Designing a minibinder against a Luteimonas TonB C-terminal domain-containing protein

The target is a TonB C-terminal domain-containing protein from Luteimonas.

Target sequence: MNACRSLASGLVIAALAGCASTERAVGKRMILPPSAARMTLEDRQAFLMAVPIEAPLPTYPQDDARGDGMTEVCVEFIVGEQGAVTEATPAYGVDSCAAQPHPAFVAAAVDAVRRWTFFGAAVCEFPEGVERTADCSGEDVVVRPVAIRLMYAFSFERRGGKARVGARPSDD

Starting binder sequence: DLKEIALEMIKKDPNDYLKILKELEEKYGLSPSKAFYLGHIAYTEYFDKNFNEDEKYFFFNFKKYFA

Computed backbone of the complex, before any changes:
């Protein structure tokens, strides 16, 4: 909650009026899992990627010990054959993932991922004589649900002291 | 249109897709493969507006996910 909640009920113009506050932002991006965890597709196979159903961002922790700046916390997890998320585990020191992120950011990221839901992934099989398609369309395509391993990087950014310069000129 | 039927089921209860797949198979006579394929199309279409542009790019250009 910020001190400007009552002002935020106004028009879009009210957002331009601004309030002096620390800005906190959380973002997400999918990153490639380590190569050893990636799947191999055979020549007569195609793939349907899992679809996020509910995948809200982590909540920015109230106990923000890092101060201003940005850090990325990475979480690796399994989307099962039936779309449930399991084995949500932080990953450190790979890609852009922080080697020693503050535990509060790790907890926030893991807690969010544990509540995510997906429509599960599948491998499509094209038996001999069946026309191969990239989108698995067709009458004789065999669609087989599979578990997959995914990884997300969550950016936690705080920008303090960005109060607009026009705050009280005499500095009351 | 079976896609529109699937979309209406998603609107009612988006998180219970196993129930949706089962209904497509049992009530509408689809094989398990066709039900899953249709479900994938319907869920992708229903949730497309919830993806940011980077997520859309990844979900439709995932060749690097494979070794």
């Amino acid at each position: 909650m910020n001190a400007c909640r009552s002002l935020a009920s106004g028009l879009v113009i009210a957002a331009l009026a601004g309030c002096a506050s620390t800005e906190r932002a959380v973002g997400k991006r999918m990153i490639l899992p380590p190569s050893a965890a990636r799947m191999t597709l055979e020549d007569r196979q195609a793939f349907l990627m899992a679809v996020p159903i509910e995948a809200p961002l982590p909540t920015y922790p109230q106990d923000d010990a890092r101060g201003d700046g940005m850090t990325e916390v990475c979480v690796e997890f399994i989307v099962g054959e039936q779309g449930a998320v399991t084995e949500a585990t932080p990953a450190y020191g790979v890609d852009s993932c922080a080697a020693q992120p503050h535990p509060a950011f790790v907890a926030a990221a893991v807690d969010a991922v544990r509540r995510w839901t997906f429509f599960g992934a599948a491998v499509c099989e094209f038996p001999e004589g069946v026309e191969r398609t990239a989108d698995c369309s067709g009458e004789d395509v065999v669609v087989r649900p599979v578990a997959i391993r995914l990884m997300y990087a969550f950016s936690f950014e705080r920008r303090g002291g960005k109060a607009r310069v026009g705050a009280r000129p005499s500095d009351d | 249109d079976l896609k529109e039927i699937a979309l209406e089921m998603i609107k009612k209860d988006p998180n219970d897709y196993l129930k949706i797949l089962k209904e497509l198979e049992e009530k509408y006579g689809l094989s398990p493969s066709k039900a899953f394929y249709l479900g994938h199309i319907a869920y992708t279409e229903y949730f497309d507006k919830n993806f940011n542009e980077d997520e859309k790019y990844f979900f439709f250009n995932f060749k690097k996910y494979f070794a």

All structures and effects described here come from a structural model and are plausible predictions that no experiment has checked.

1. With serine in place of the binder's Leu18, tyrosine in place of Lys34, tryptophan in place of Gly39 and phenylalanine in place of His40, the modelled interface deteriorates sharply. No reliable pose emerges. His40 normally lies against the target's Leu48 and Phe119 and hydrogen-bonds to its Met49 backbone, a bond phenylalanine cannot make. The starting binder remains the working design.

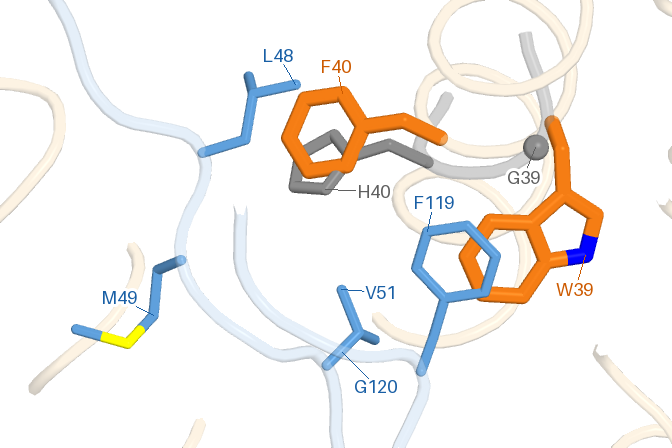
Phe40 and Trp39, laid onto the earlier pose near the target's Leu48, Met49 and Phe119, with old side chains gray, new ones orange and target residues blue. Throughout, dashed lines are the polar contacts of just the one model drawn; the description keeps to bonds found in a majority of the models.

2. Proline in place of Phe62 and methionine in place of Phe66 are predicted to stabilize the complex. Pro62 keeps contact with the target's Phe47 but not Met49, while Met66 takes over the packing against the target's Met39, Leu41 and Phe47. The binder's Tyr37 also gains a hydrogen bond to target Asp135. Proline may steady the loop while flexible methionine adapts to the greasy patch. This becomes the working design.

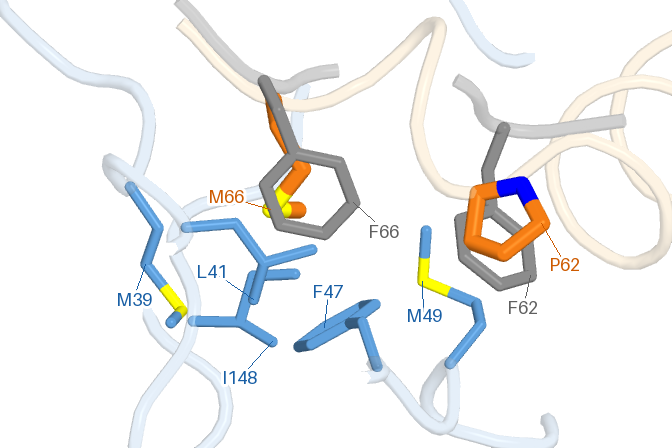
Met66 and Pro62 with the target's Met39, Leu41, Phe47 and Met49.

3. Tryptophan in place of Tyr17, aspartate in place of Ser33, arginine in place of Tyr37 and methionine in place of Phe58 make the modelled interaction much weaker. Trp17 trades hydrogen bonds to the backbone of the target's Gln82, Gly83 and Gly120 for one to Phe118. Asp33 loses serine's bond to the target's Val143 backbone, and Arg37 leaves its Leu48 and Asp135. These losses plausibly add up.

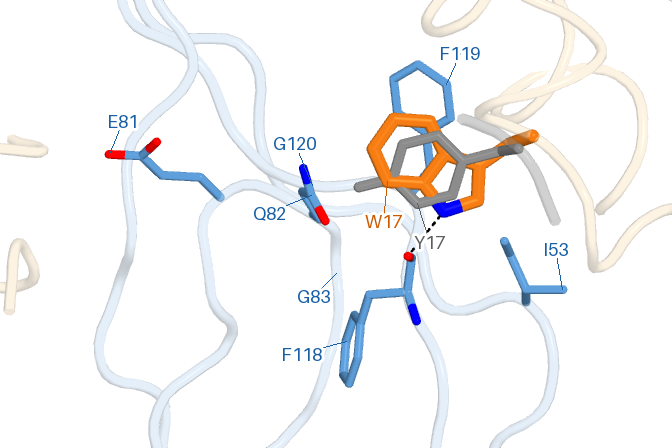
Tryptophan in place of Tyr17, near the target's Gln82, Gly83, Phe118 and Phe119.

4. A design with threonine in place of Asn15, valine in place of Leu21, isoleucine in place of Phe47 and glutamine in place of Asp54 is expected to be a weaker binder. Thr15 lacks asparagine's hydrogen bonds to the target's Glu54 and Thr117. Ile47 moves from the target's Ile53 to Val51 and Pro52, and Gln54 keeps its Arg29 but loses Met30. No single cause stands out.

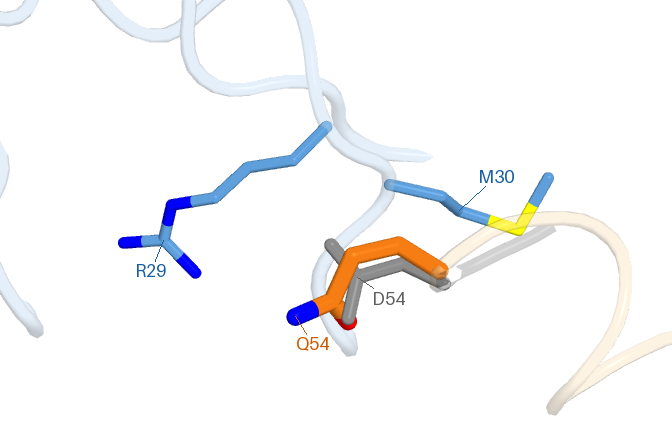
Glutamine in place of Asp54, with the target's Arg29 and Met30.

5. Given valine in place of Leu18, tryptophan in place of Phe36, glutamine in place of Asn52 and leucine in place of Glu55, the modelled interface deteriorates. Trp36 keeps most of the old packing, but Val18 no longer reaches the target's Gln82 and Gln52 loses the bond to its Lys28 backbone. Leu55 cannot replace glutamate's hydrogen bond to target Tyr152.

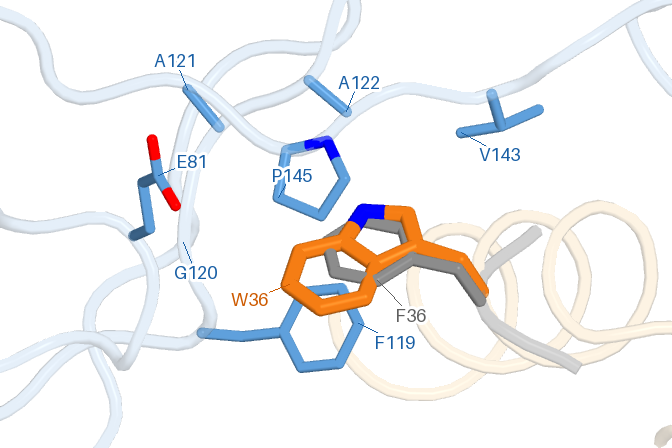
Tryptophan in place of Phe36, among the target's Phe119, Ala122, Val143 and Pro145.

6. Serine in place of Asn15, aspartate in place of Ser33, arginine in place of Tyr37 and leucine in place of Phe47 are predicted to destabilize the complex severely. The model finds no dependable placement. Asp33 and Arg37 also appear in design 3, which casts suspicion on this pair of charges along the binder's third helix without separating their effects.

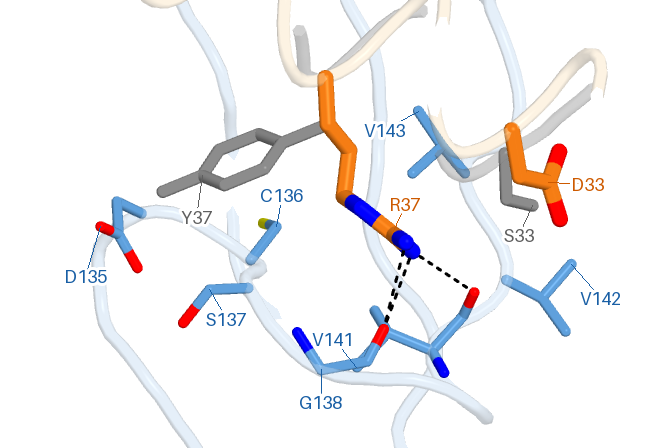
Arg37 and Asp33 with the target's Asp135, Cys136, Val142 and Val143.

7. With lysine in place of Tyr37 and glutamine in place of Glu55, the modelled interaction gets weaker. Lys37 hydrogen-bonds to the backbone of the target's Cys136 and Gly138 but abandons Leu48 and Asp135, suggesting that a slender charged chain substitutes poorly for a broad ring. Gln55 loses the bond to target Tyr152 and only grazes Met30.

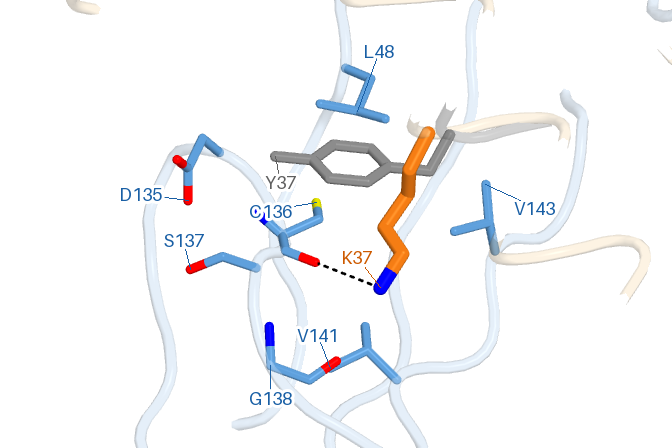
Lysine in place of Tyr37, near the target's Leu48, Asp135, Cys136 and Gly138.

8. Tyrosine in place of Phe36, methionine in place of Tyr37, isoleucine in place of His40 and tryptophan in place of Lys64 give what is expected to be a far weaker binder. Tyr36 adds a hydrogen bond to the target's Gly120 backbone, and Trp64 spreads over its Met30, Leu32, Pro33 and Met49. However, Met37 forfeits the bonds to target Asp135 and Cys136, and the binder's Tyr17 loses those to Gln82 and Gly83. The added packing apparently cannot compensate.

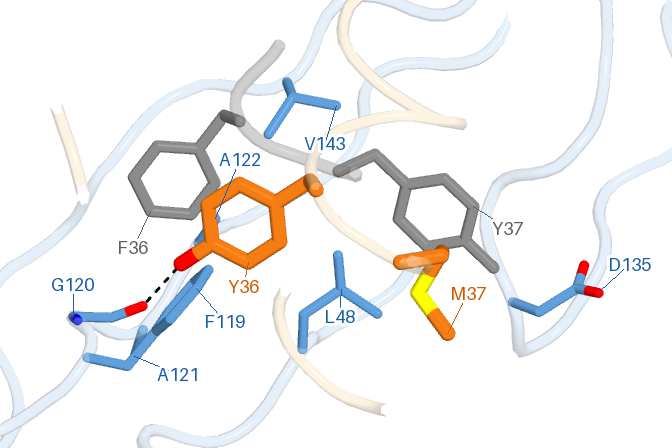
Tyr36 and Met37 with the target's Leu48, Phe119, Gly120 and Asp135.

9. When the binder has glutamate in place of Lys34 and asparagine in place of Tyr65, the modelled interface deteriorates greatly. The pose shifts, and neither new residue holds a lasting contact. Lys34 only brushes the target, whereas Tyr65 fills a hydrophobic site formed by its Met30, Leu32, Pro33, Met49, Ile148 and Leu150. Losing that ring is the likelier cause, although Glu34 also puts negative charge near target Glu139.

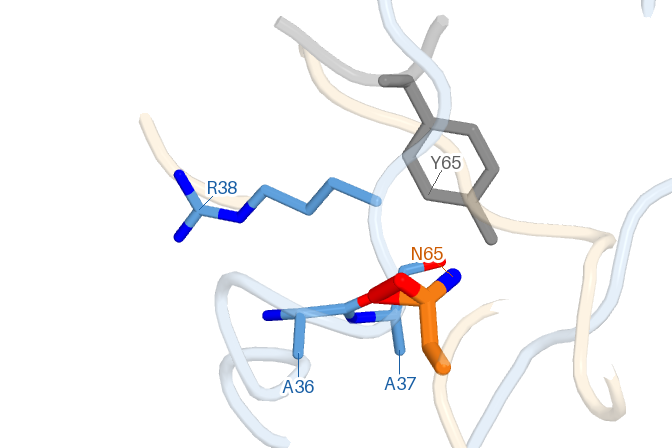
Asparagine in place of Tyr65, with the old binder laid onto the new pose near the target's Ala36, Ala37 and Arg38.

10. With serine in place of Asn15, phenylalanine in place of Tyr17, tyrosine in place of Phe36 and threonine in place of Asn52, the modelled interaction gets stronger. Phe17 gives up tyrosine's hydrogen bonds but nestles among the target's Ile53, Gln82, Phe118 and Phe119. Tyr36 keeps most of its packing and bonds to the target's Gly120 backbone, formerly a partner of Tyr17. Ser15 hardly touches the target, and Thr52 rests against its Lys28. Ser15 and Tyr36 both occur in earlier, weaker designs, so credit belongs to the combination, which becomes the working design.

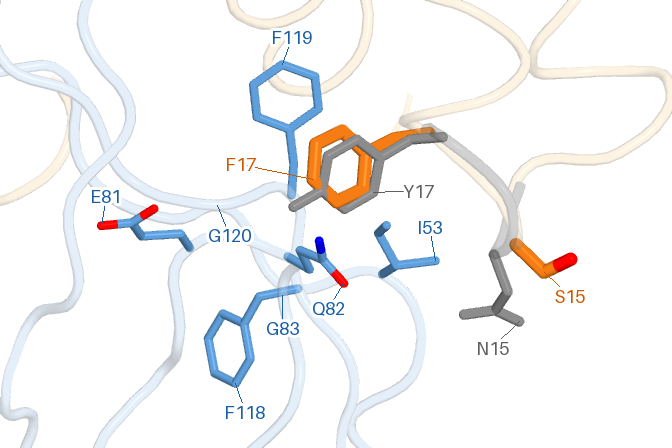
Phe17 and Ser15 with the target's Ile53, Gln82, Phe118 and Phe119.

11. Asparagine in place of Leu18, isoleucine in place of Leu21, histidine in place of Lys34 and methionine in place of Tyr36 are predicted to destabilize the complex considerably. In the working design, Lys34 forms a salt bridge with the target's Glu139 and a hydrogen bond to its Ser137 backbone; His34 makes neither. Met36 loses the target's Ala122 and the Gly120 bond. The third helix thus appears less firmly anchored.

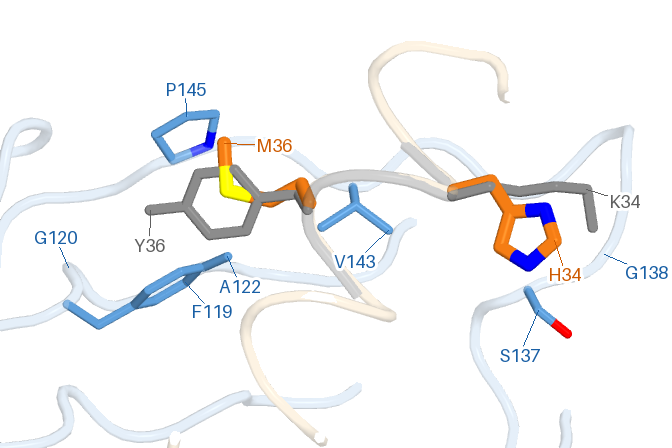
Met36 and His34 with the target's Phe119, Gly120, Ser137 and Val143.

12. Methionine in place of Ser33, tryptophan in place of Tyr43, tryptophan in place of Asp54 and lysine in place of Phe59 leave the modelled interaction far weaker. No trustworthy pose remains, so any explanation is tentative. The larger side chains may crowd the interface, and lysine brings charge to a position where phenylalanine covers the target's nonpolar Met49 and Pro52.

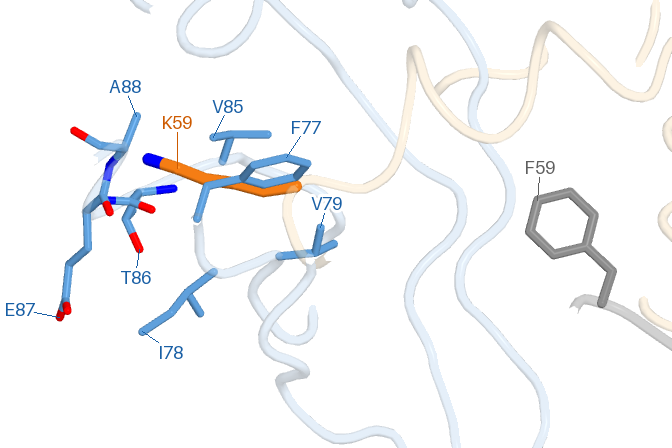
Lysine in place of Phe59, laid onto the earlier pose, with the target's Phe77, Ile78, Val79 and Val85.

13. With tryptophan in place of Thr52 and glutamate in place of Lys64, the design is expected to be a weaker binder. Trp52 leaves the target's Lys28 for Met30 and Pro52, while Glu64 makes no stable contact. The binder shifts, and its Asp54 and Glu55 lose target Met30, perhaps displaced by the bulky ring.

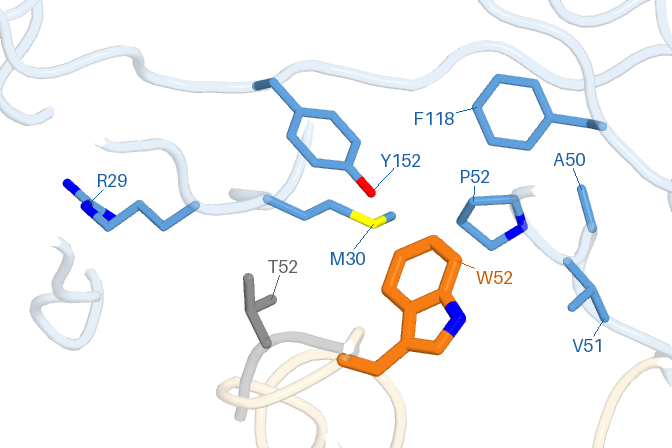
Tryptophan in place of Thr52, near the target's Met30 and Pro52.

14. Given serine in place of Phe17, tryptophan in place of Tyr37, valine in place of Thr44 and methionine in place of Phe58, the modelled interface deteriorates. Ser17 retains only the target's Phe119, and Trp37 no longer covers its Leu48. Met58 preserves the old contacts and Val44 settles against target Val51, so reduced packing at 17 and 37 is a plausible cause.

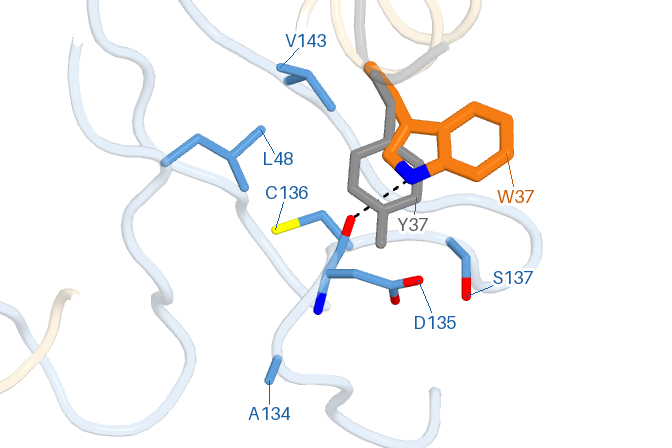
Tryptophan in place of Tyr37, near the target's Leu48, Asp135, Cys136 and Ser137.

15. Glutamine in place of Phe58 and aspartate in place of Pro62 are predicted to destabilize the complex substantially. Gln58 loses the target's Met30, Asp62 loses its Phe47, and the binder changes position. Both mutations bring polar groups to hydrophobic surfaces, where shedding water is probably costly.

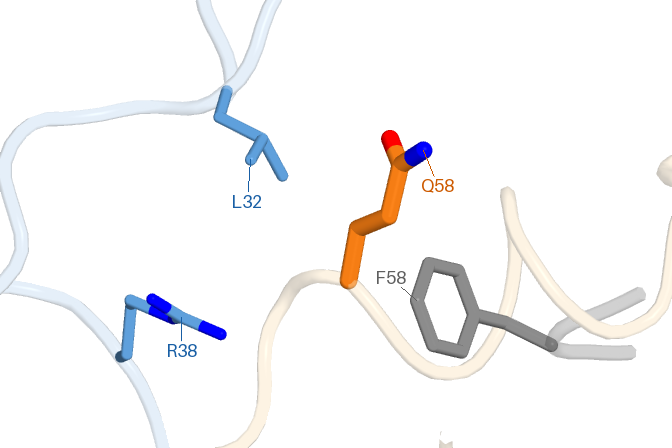
Glutamine in place of Phe58, with the old binder laid onto the new pose near the target's Leu32 and Arg38.

16. With tyrosine in place of Phe17 and leucine in place of Phe51, the modelled interaction stays about the same. Tyr17 keeps the packing and restores hydrogen bonds to the backbone of the target's Gln82, Gly83 and Gly120, while Leu51 touches its Pro52 instead of Val51. Unless the mutations offset each other, the ring at 17 matters more than its hydroxyl. The working design keeps both phenylalanines.

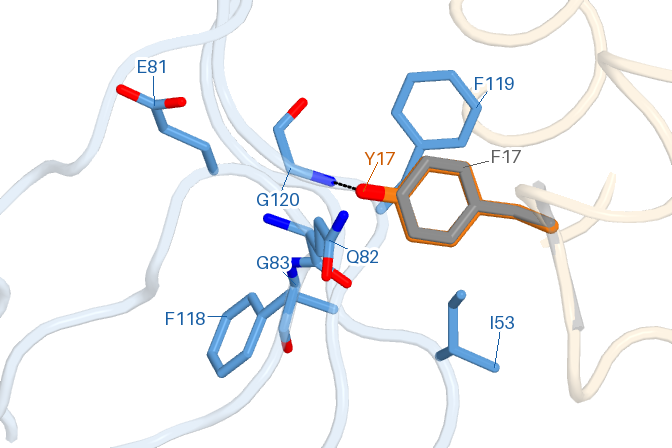
Tyrosine in place of Phe17, beside the target's Gln82, Gly83, Phe119 and Gly120.

17. Alanine in place of Leu21, arginine in place of Gly39, lysine in place of Phe51 and arginine in place of Met66 make the modelled interaction much weaker. Arg39 reaches the target's Phe119, but the binder's Ala21 and His40 lose it. Lys51 leaves target Val51, and Arg66 abandons the target's Met39, Leu41 and Phe47. Positive charges seem ill-suited to these nonpolar patches.

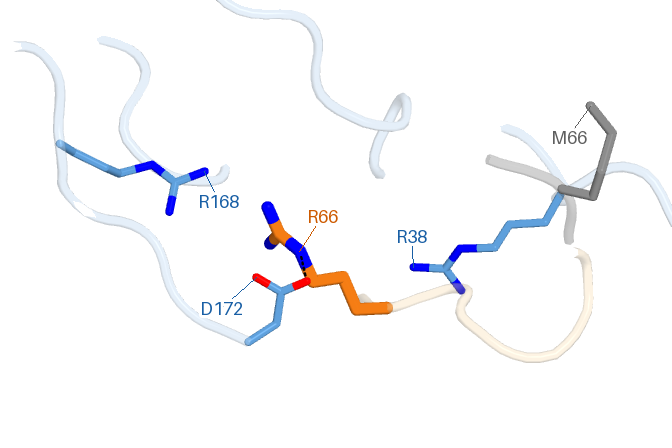
Arginine in place of Met66, with the old binder laid onto the new pose near the target's Arg38, Arg168 and Asp172.

18. A design with glutamine in place of Leu18 and isoleucine in place of Tyr43 is expected to be a weaker binder. Gln18 only skims the target's Gln82, on which leucine rests, yet Ile43 keeps its Ile53 and Phe119 and adds Val51. The contacts offer little explanation.

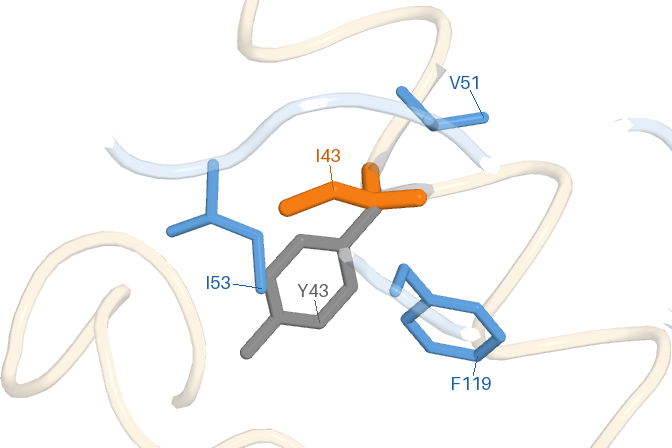
Isoleucine in place of Tyr43, with the target's Val51, Ile53 and Phe119.

19. With asparagine in place of Lys34, histidine in place of Tyr36, lysine in place of Phe58 and glutamine in place of Met66, the modelled interface deteriorates drastically. The binder adopts a different pose, in which His36 touches only the target's Phe119 and the other new residues find no steady partner. Several anchors have probably been removed at once.

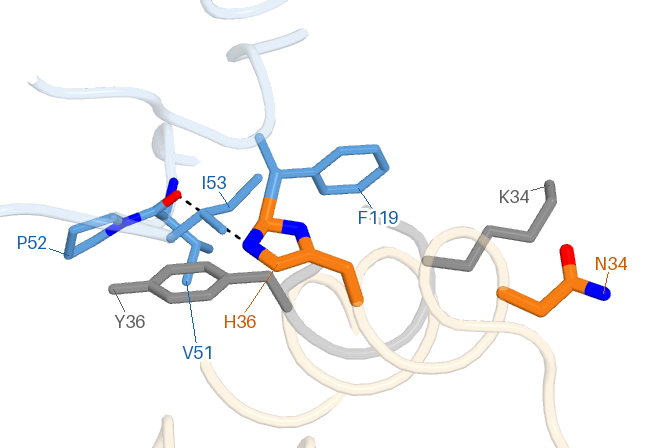
His36 and Asn34, with the old binder laid onto the new pose near the target's Val51, Pro52, Ile53 and Phe119.

The best design overall is design 10, which carries Pro62 and Met66 from design 2 along with Ser15, Phe17, Tyr36 and Thr52. Its interface is modelled with confidence, and it is expected to be a much stronger binder than the starting design.

Final binder sequence: DLKEIALEMIKKDPSDFLKILKELEEKYGLSPSKAYYLGHIAYTEYFDKNFTEDEKYFFFNPKKYMA

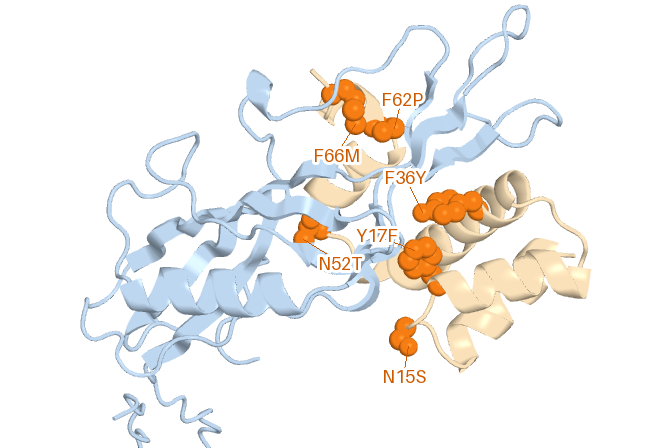
The whole final complex, with the target pale blue, the binder pale orange and side chains that differ from the start as orange spheres.

Because the mutations come in groups, preferences at single positions remain inferences. The predictions favor a binder that surrounds the target's Phe119 and Ile53 with rings and nonpolar chains: phenylalanine or tyrosine at 17, Leu21, Tyr36, His40, Tyr43 and Phe47. They also favor tying the third helix to the target's exposed backbone, with Ser33 bonding to Val143, Tyr36 to Gly120, Tyr37 to Cys136 and His40 to Met49. The binder's Lys34 complements target Glu139, and its Glu55 bonds to target Tyr152.

Toward the binder's C-terminus, the predictions favor Phe58, Phe59 and Tyr65 over the hydrophobic surface around the target's Met30, Leu32 and Met49, with Pro62 and Met66 against the target's Phe47. They disfavor combinations that put charged or small polar side chains at these positions, replace Tyr37, or shrink the residues at 17 and 21 beyond reach of their partners. Extra bulk brings no predicted benefit: every design that introduces a tryptophan gives a weaker modelled interaction.